Student: Which surface of the target, an arylesterase from Hyphomicrobiales, does this 71-residue minibinder cover?

The target sequence is: MRSSSRRSVRRAGGNTTHGVARLLLQFASLVALSLSVHAAEAKPVSIVALGDSLTAGYQLPAAEAFPNVLQARLRADGFSVEVANAGVSGDTTAGGLARLDWSVPDGTDLVIVELGANDMLRGAPPADAAQALSRITERLQARKIVVVLAGMRSIGNWGDSYRAEFEAIYPDLAKRYDAPFYPFFLEGVAGDRALTQQDGMHPNRAGVEKIVAGFAPFLETVLTTRLGARAQAAK

The starting binder is: MLTLTHAGQTLERDEATGRFKLKDDDPPSEDPKIRYLVAIGPNNSAAQLARFARSMGFTVTASPDVPLEDD

A model of the two together, with the target as the first chain:
Amino acid sequence: MRSSSRRSVRRAGGNTTHGVARLLLQFASLVALSLSVHAAEAKPVSIVALGDSLTAGYQLPAAEAFPNVLQARLRADGFSVEVANAGVSGDTTAGGLARLDWSVPDGTDLVIVELGANDMLRGAPPADAAQALSRITERLQARKIVVVLAGMRSIGNWGDSYRAEFEAIYPDLAKRYDAPFYPFFLEGVAGDRALTQQDGMHPNRAGVEKIVAGFAPFLETVLTTRLGARAQAAK
Amino acid sequence: MLTLTHAGQTLERDEATGRFKLKDDDPPSEDPKIRYLVAIGPNNSAAQLARFARSMGFTVTASPDVPLEDD
């Protein structure tokens, strides 16, 4: 007796499997789009170098100025940053304070304060420089900006009492405001004729590279600890 | 070309050098904001200068070949 086993061939699996596959593809597409949009909206850390001729790049091409060399070094080390040059040759601490609001645009995350050398060269009272730097620091911190103090030293023309008082400005302000502090901006360059211009004071190209070699690792630590910045891994 | 306008004065930037001049051979300005922008012009990109100028209340315009946004 031939039993015609009519197999119930259902295509139900096709419809159910097709619907689940469409949902998984839609989910994967939404995740991929979300990741792409997030990466495309990432912004570099905005840094302003607020300073004098040592920041401006006195008698140097723009590409050889401290802010530009620093930017290139930080990017080579994997940090997404922009470093704007707000250096003005001859500026004192009072000069920097007077222009603070227009030299530090909205959206700035960190300011490097490199001022005080012109105050010292003029023999201005260290207390006046300290007060101006204190005001700069307070106004920037009130805006939620990380303030980095680049330390300066006296050349000794004004005696030991002046030197002690002037050089104490920077560590005292750093402690008072909990501001990251680089002890001496011209470390390894001051007094080296191979690294300075004919005036014996302003760095040449090699001098700026030496300054950045010391300053960049310090600033990378600040970027990480104060702003949560991370170097992009090179593989 | 980057152009900055404020209080009836217009600065035009030479993009090759970064130097500014007042439009129409106007005399040098005593305005400290203008003097500051002139001083920093050679050292910054057009996009960075636009940020500085906007924070000072300048109107910023540029020809299409001059980007004003960070990449």

Tutor: Two binder helices cover the target's E82 to G87 strand and the neighbouring helix and loop, from R99 to D106. All structures and outcomes here are computed, and none has been tested experimentally.

Student: The binder's N43 touches target N85, Q48 touches A84, and F52 lies against A84, A86, S103 and P105. Is N43->H + Q48->E + F52->Y predicted to bind better or worse than the parent, our best design so far?

Tutor: Much worse, with no reliable placement on the target. Extra polarity beside the target's alanines may be costly.

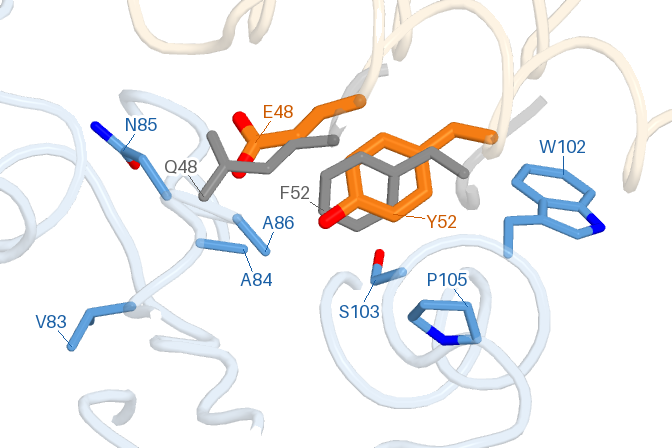
F52->Y and Q48->E near target A84, A86 and P105, with old side chains gray, new ones orange and target residues blue. These views use one predicted model apiece and draw its polar contacts as dashes; the discussion ignores those that don't recur across predictions.

Student: P42 grazes target A62, Q48 meets A84, and D70 touches the like-charged E82. Does P42->E + Q48->L + D70->N weaken predicted binding?

Tutor: Yes. L48 rests on target E82, while E42 and N70 make only glancing contact. Binder F52 loses A86 and S103, and S55 loses its hydrogen bond to the W102 backbone, which may explain the decline.

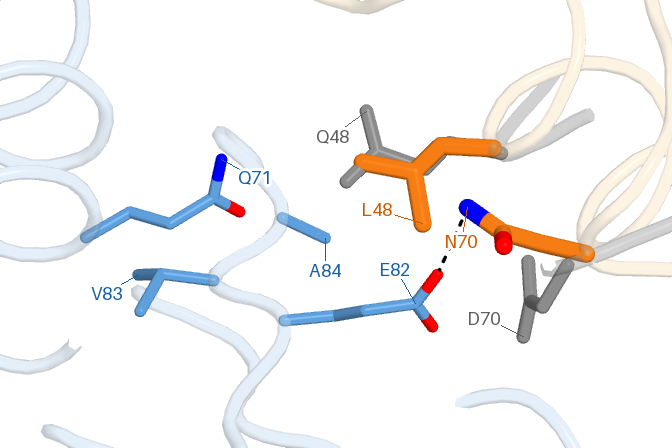
Q48->L and D70->N near target E82 and A84.

Student: K33 leans on target W102, F52 on the patch around A84 and P105, and D70 on E82. Weaker or stronger in prediction: K33->F + F52->W + D70->N?

Tutor: Far weaker, and its position is uncertain. Tryptophan may be too bulky for that patch.

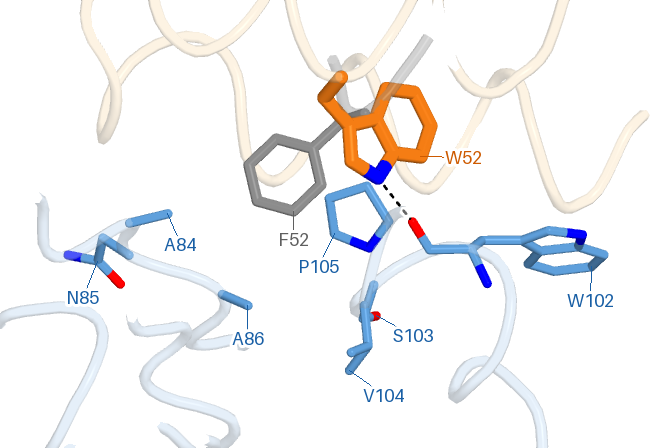
F52->W among target A84, A86, W102 and P105.

Student: K33, Q48 and D70 contact target W102, A84 and E82, respectively. Should we expect K33->R + Q48->E + D70->M to bind better or worse?

Tutor: Much worse, with no dependable complex. Both variants containing Q48->E fare badly, possibly because target E82 repels the glutamate.

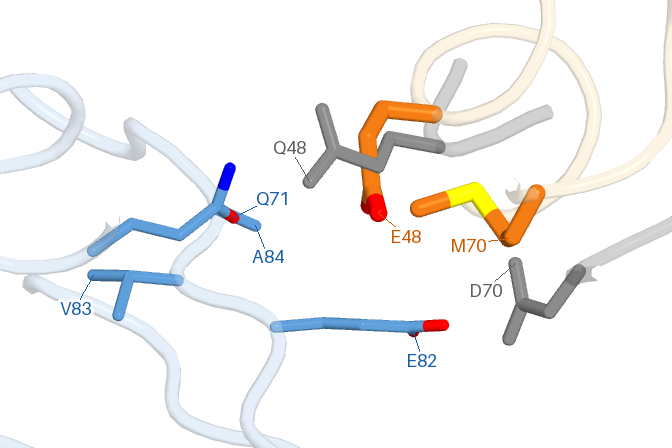
Q48->E and D70->M beside target E82 and A84.

Student: R51 touches target P105 and hydrogen-bonds to S46 and the D106 backbone. M56 touches W102, and D70 touches E82. Does R51->Y + M56->L + D70->E make a weaker predicted binder?

Tutor: Yes, far weaker, without a settled arrangement. Tyrosine may be unable to reproduce arginine's hydrogen bonds.

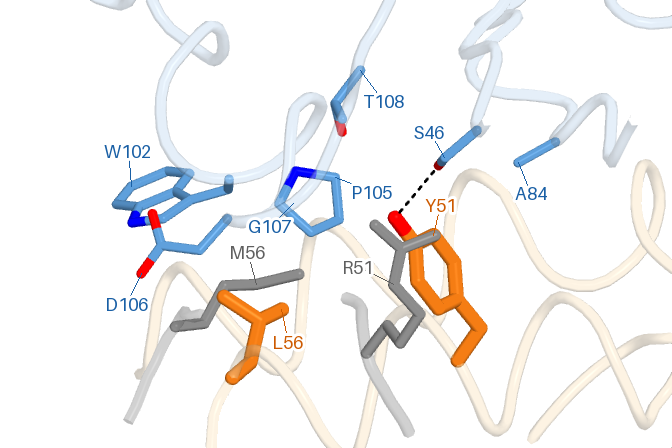
R51->Y and M56->L near target S46, W102 and D106.

Student: Q48 meets target A84, S55 touches P105 and bonds to the W102 backbone, and P64 has no lasting contact. Is Q48->I + S55->Q + P64->D modelled as weaker or stronger?

Tutor: Stronger, and this variant becomes the parent. On the second helix, I48 lies against target E82 and A84, while Q55 keeps P105 and hydrogen-bonds to the D101 and D106 backbones. D64 makes no steady contact, so nonpolar packing and glutamine's reach are the likelier contributors.

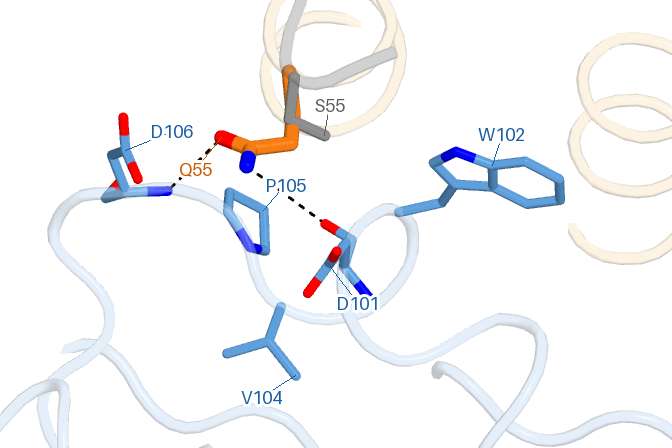
S55->Q near target D101, W102, P105 and D106.

Student: Y36 touches target V88 and R99 and hydrogen-bonds to S103. F52 covers its patch, and Q55 bridges D101 and D106. Is Y36->F + F52->Y + Q55->E expected to bind better or worse?

Tutor: Much worse. F36 touches target W102 and S103, Y52 bonds to the S103 backbone but loses A86, and E55 sits near the negative D106. Repulsion and disturbed packing could both contribute.

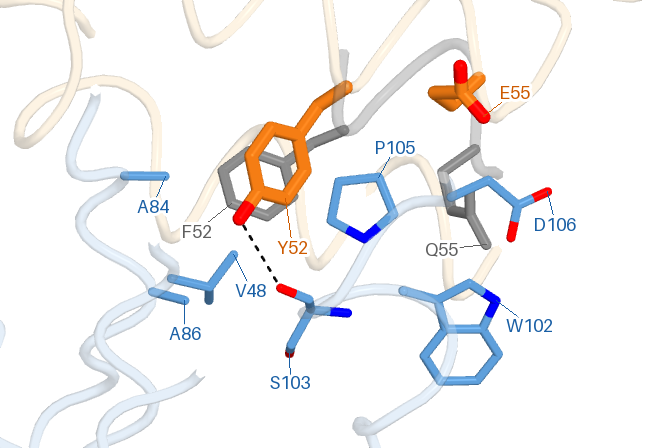
F52->Y and Q55->E near target A86, S103 and D106.

Student: P42 and D71 skim target A62 and R75, and F52 spans the alanines, S103 and P105. Does P42->M + F52->W + D71->Y weaken computed binding?

Tutor: Yes, greatly. W52 gains target W102 but loses A84, while M42 and Y71 engage little. Binder R51 and Q55 lose their bonds to S46 and D101, suggesting that the larger ring displaces its neighbours.

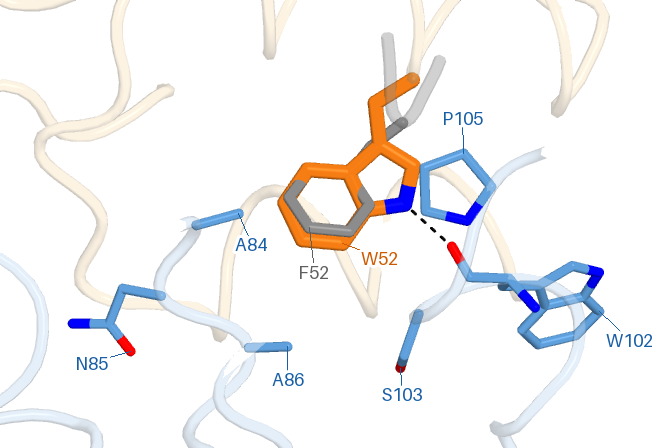
F52->W beside target A84, W102 and P105.

Student: P32 rests on target W102, N44 bonds to the N85 backbone, and I48 touches E82 and A84. Weaker or stronger in prediction: P32->Y + N44->I + I48->V?

Tutor: Far weaker, with no trustworthy placement. Isoleucine's side chain cannot form asparagine's hydrogen bond, which is one possible cause.

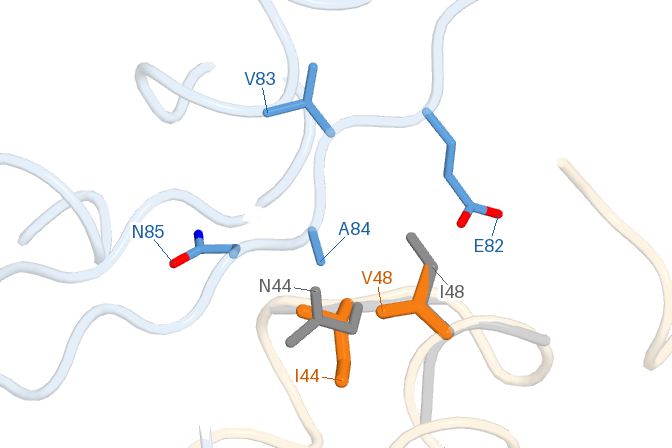
I48->V and N44->I, overlaid on the parent's pose, near target E82, A84 and N85.

Student: N43 and N44 both contact target N85, and D70 lies near E82. Is N43->M + N44->Q + D70->H predicted to bind better or worse?

Tutor: Much worse, and the arrangement is unresolved. The bond to the target's backbone may need asparagine's length as well as its polarity.

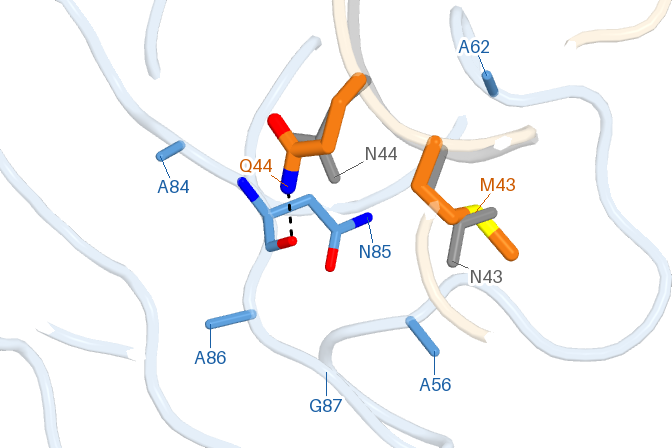
N43->M and N44->Q near target A56, N85 and G87.

Student: Y36 contacts target V88, R99 and S103, and N43 touches N85. R51 bonds to S46 and now forms a salt bridge with E82. Does Y36->W + N43->S + R51->H weaken modelled binding?

Tutor: Yes, greatly, and the binder shifts. W36 touches target V88 and S103, S43 keeps N85 and adds a backbone hydrogen bond with N68, and H51 merely grazes P105. Losing arginine's polar links is a plausible cause.

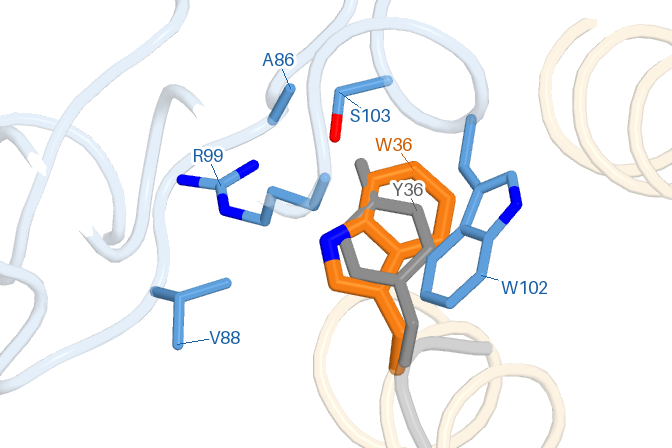
Y36->W near target V88, R99 and S103.

Student: Y36 has those same partners, while P42 and D71 brush target A62 and R75. Is Y36->H + P42->D + D71->S computed to be weaker or stronger?

Tutor: Weaker. H36 hydrogen-bonds to target S103 but loses V88 and R99, while D42 and S71 remain peripheral. Ring packing may matter more here than the hydrogen bond.

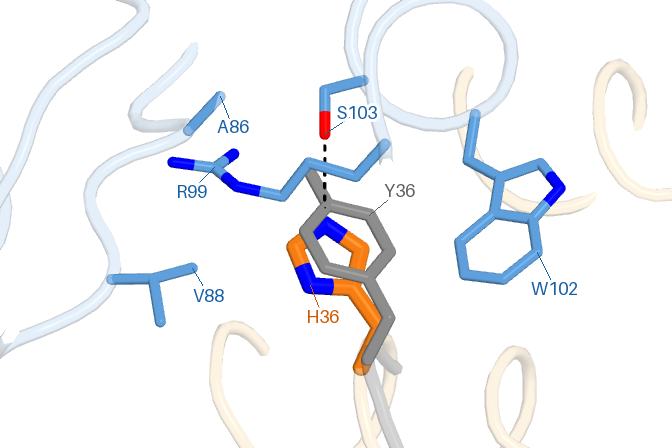
Y36->H beside target V88, R99 and S103.

Student: P32 touches target W102, Y36 meets V88, R99 and S103, and N43 touches N85. Should we expect P32->S + Y36->W + N43->Q to bind better or worse?

Tutor: About the same, so the parent stays. S32 keeps target W102, W36 touches R99, W102 and S103, and Q43 reaches A56 and hydrogen-bonds to N85 and G87. The contacts don't explain why these extra bonds bring no gain.

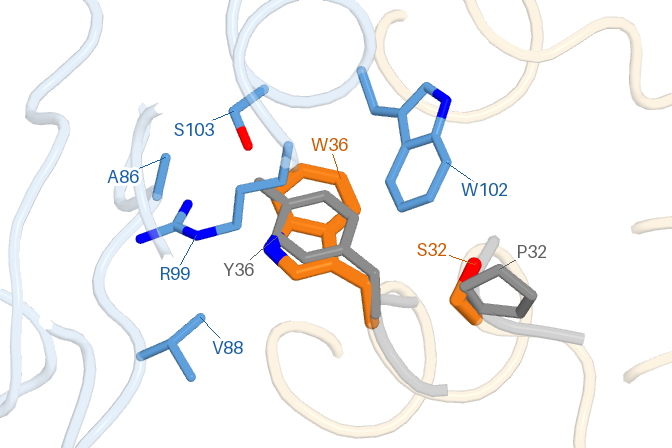
Y36->W and P32->S near target R99, W102 and S103.

Student: K33 contacts target W102, while Y36 and F52 both meet S103 and its surroundings. Does K33->V + Y36->H + F52->M weaken predicted binding?

Tutor: Yes, sharply, leaving no reliable complex. Changing both large rings may remove too much packing.

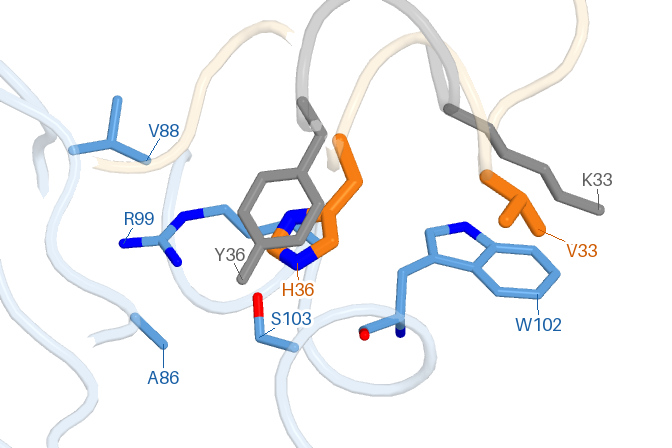
Y36->H and K33->V near target V88, W102 and S103.

Student: I40 skims target N85, G87 and V88, while Y36 and F52 cover V88 and the alanines. Weaker or stronger in prediction: Y36->K + I40->P + F52->A?

Tutor: Far weaker, with its position undetermined. Both rings are gone, and proline may distort the first helix.

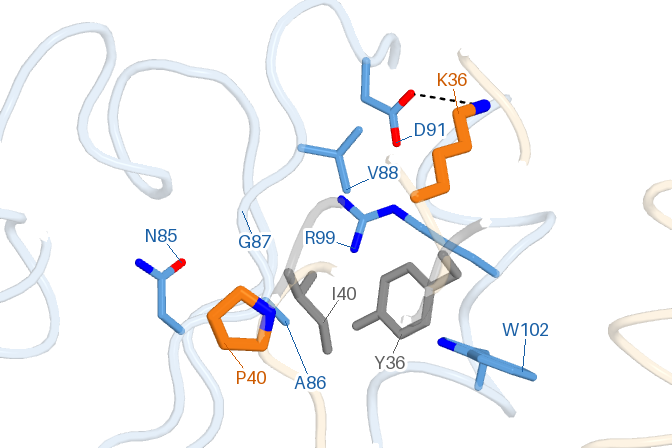
Y36->K and I40->P near target N85, V88 and R99.

Student: Y36 bonds to target S103, Q55 bonds to the D101 and D106 backbones, and D71 grazes R75. Is Y36->F + Q55->R + D71->E predicted to bind better or worse?

Tutor: Much better, making it the new parent. F36 contacts target A86, V88, R99, W102 and S103. R55 lies on W102 and P105 and forms salt bridges with D101 and D106, despite the target's positive R143 nearby. E71 has no steady partner. Charge pairing probably helps, which fits the poor E55 variant, though no replacement is tested alone.

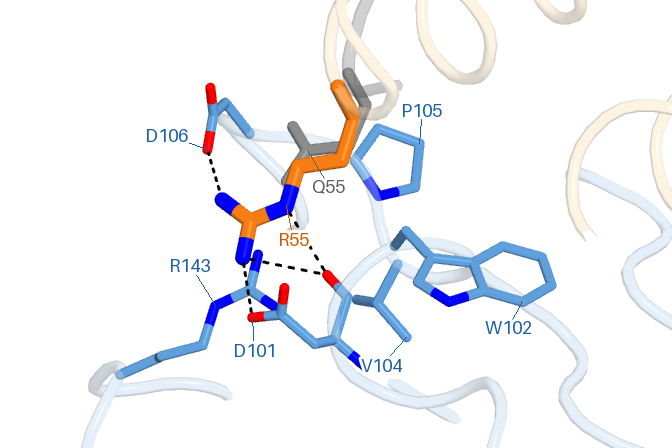
Q55->R among target D101, W102, D106 and R143.

Student: F52 covers its patch, R55 pairs with those aspartates, and M56 touches target W102. Does F52->Y + R55->Q + M56->L weaken modelled binding?

Tutor: Yes, greatly. Y52 again bonds to the target's S103 backbone and loses A86, Q55 keeps P105 and D106 without salt bridges, and L56 still touches W102. Binder R51 also loses its hydrogen bonds. Lost charge pairing and an intruding hydroxyl probably share the blame.

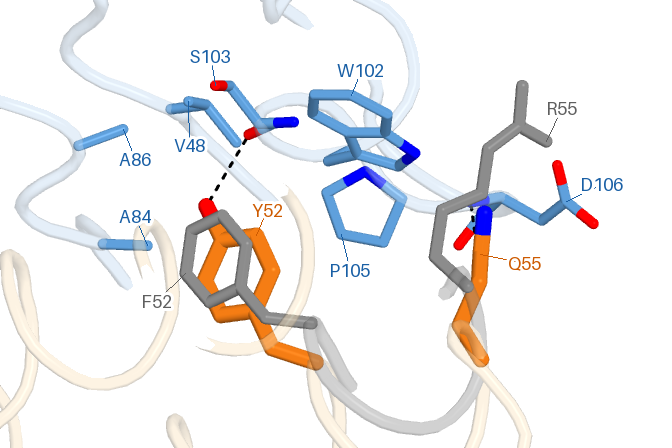
F52->Y and R55->Q near target A86, S103 and D106.

Student: Which design comes out best overall?

Tutor: The one carrying Y36->F + Q48->I + S55->R + P64->D + D71->E. It is predicted to bind far better than the start, with a confidently modelled interface.

Its sequence is: MLTLTHAGQTLERDEATGRFKLKDDDPPSEDPKIRFLVAIGPNNSAAILARFARRMGFTVTASDDVPLEDE

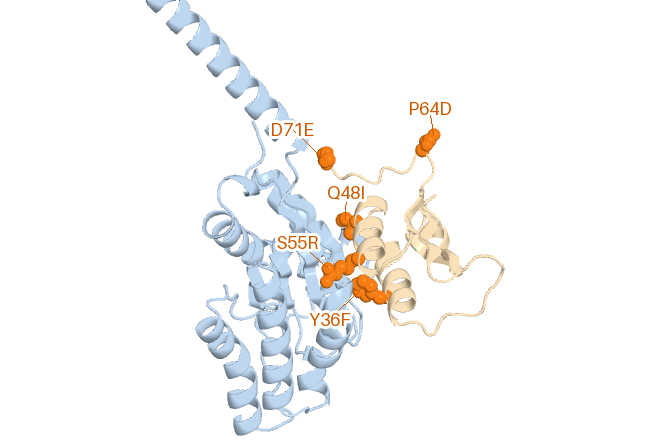
The final complex, with the target pale blue, the binder pale orange and side chains that differ from the start as orange spheres.

Student: What does this target want from a binder?

Tutor: The predictions favor a nonpolar centre, with binder F36 and F52 over target A86 and S103, I48 against A84, and P32, K33 and M56 around W102. At the edges, they favor binder N44 bonding to the target's N85 backbone, R51 reaching S46, E82 and D106, and R55 between D101 and D106.

They argue against glutamate at binder positions 48 or 55, histidine or lysine at 36, and replacing N44, R51 or F52. Every variant combines several replacements, so each of these preferences remains an inference.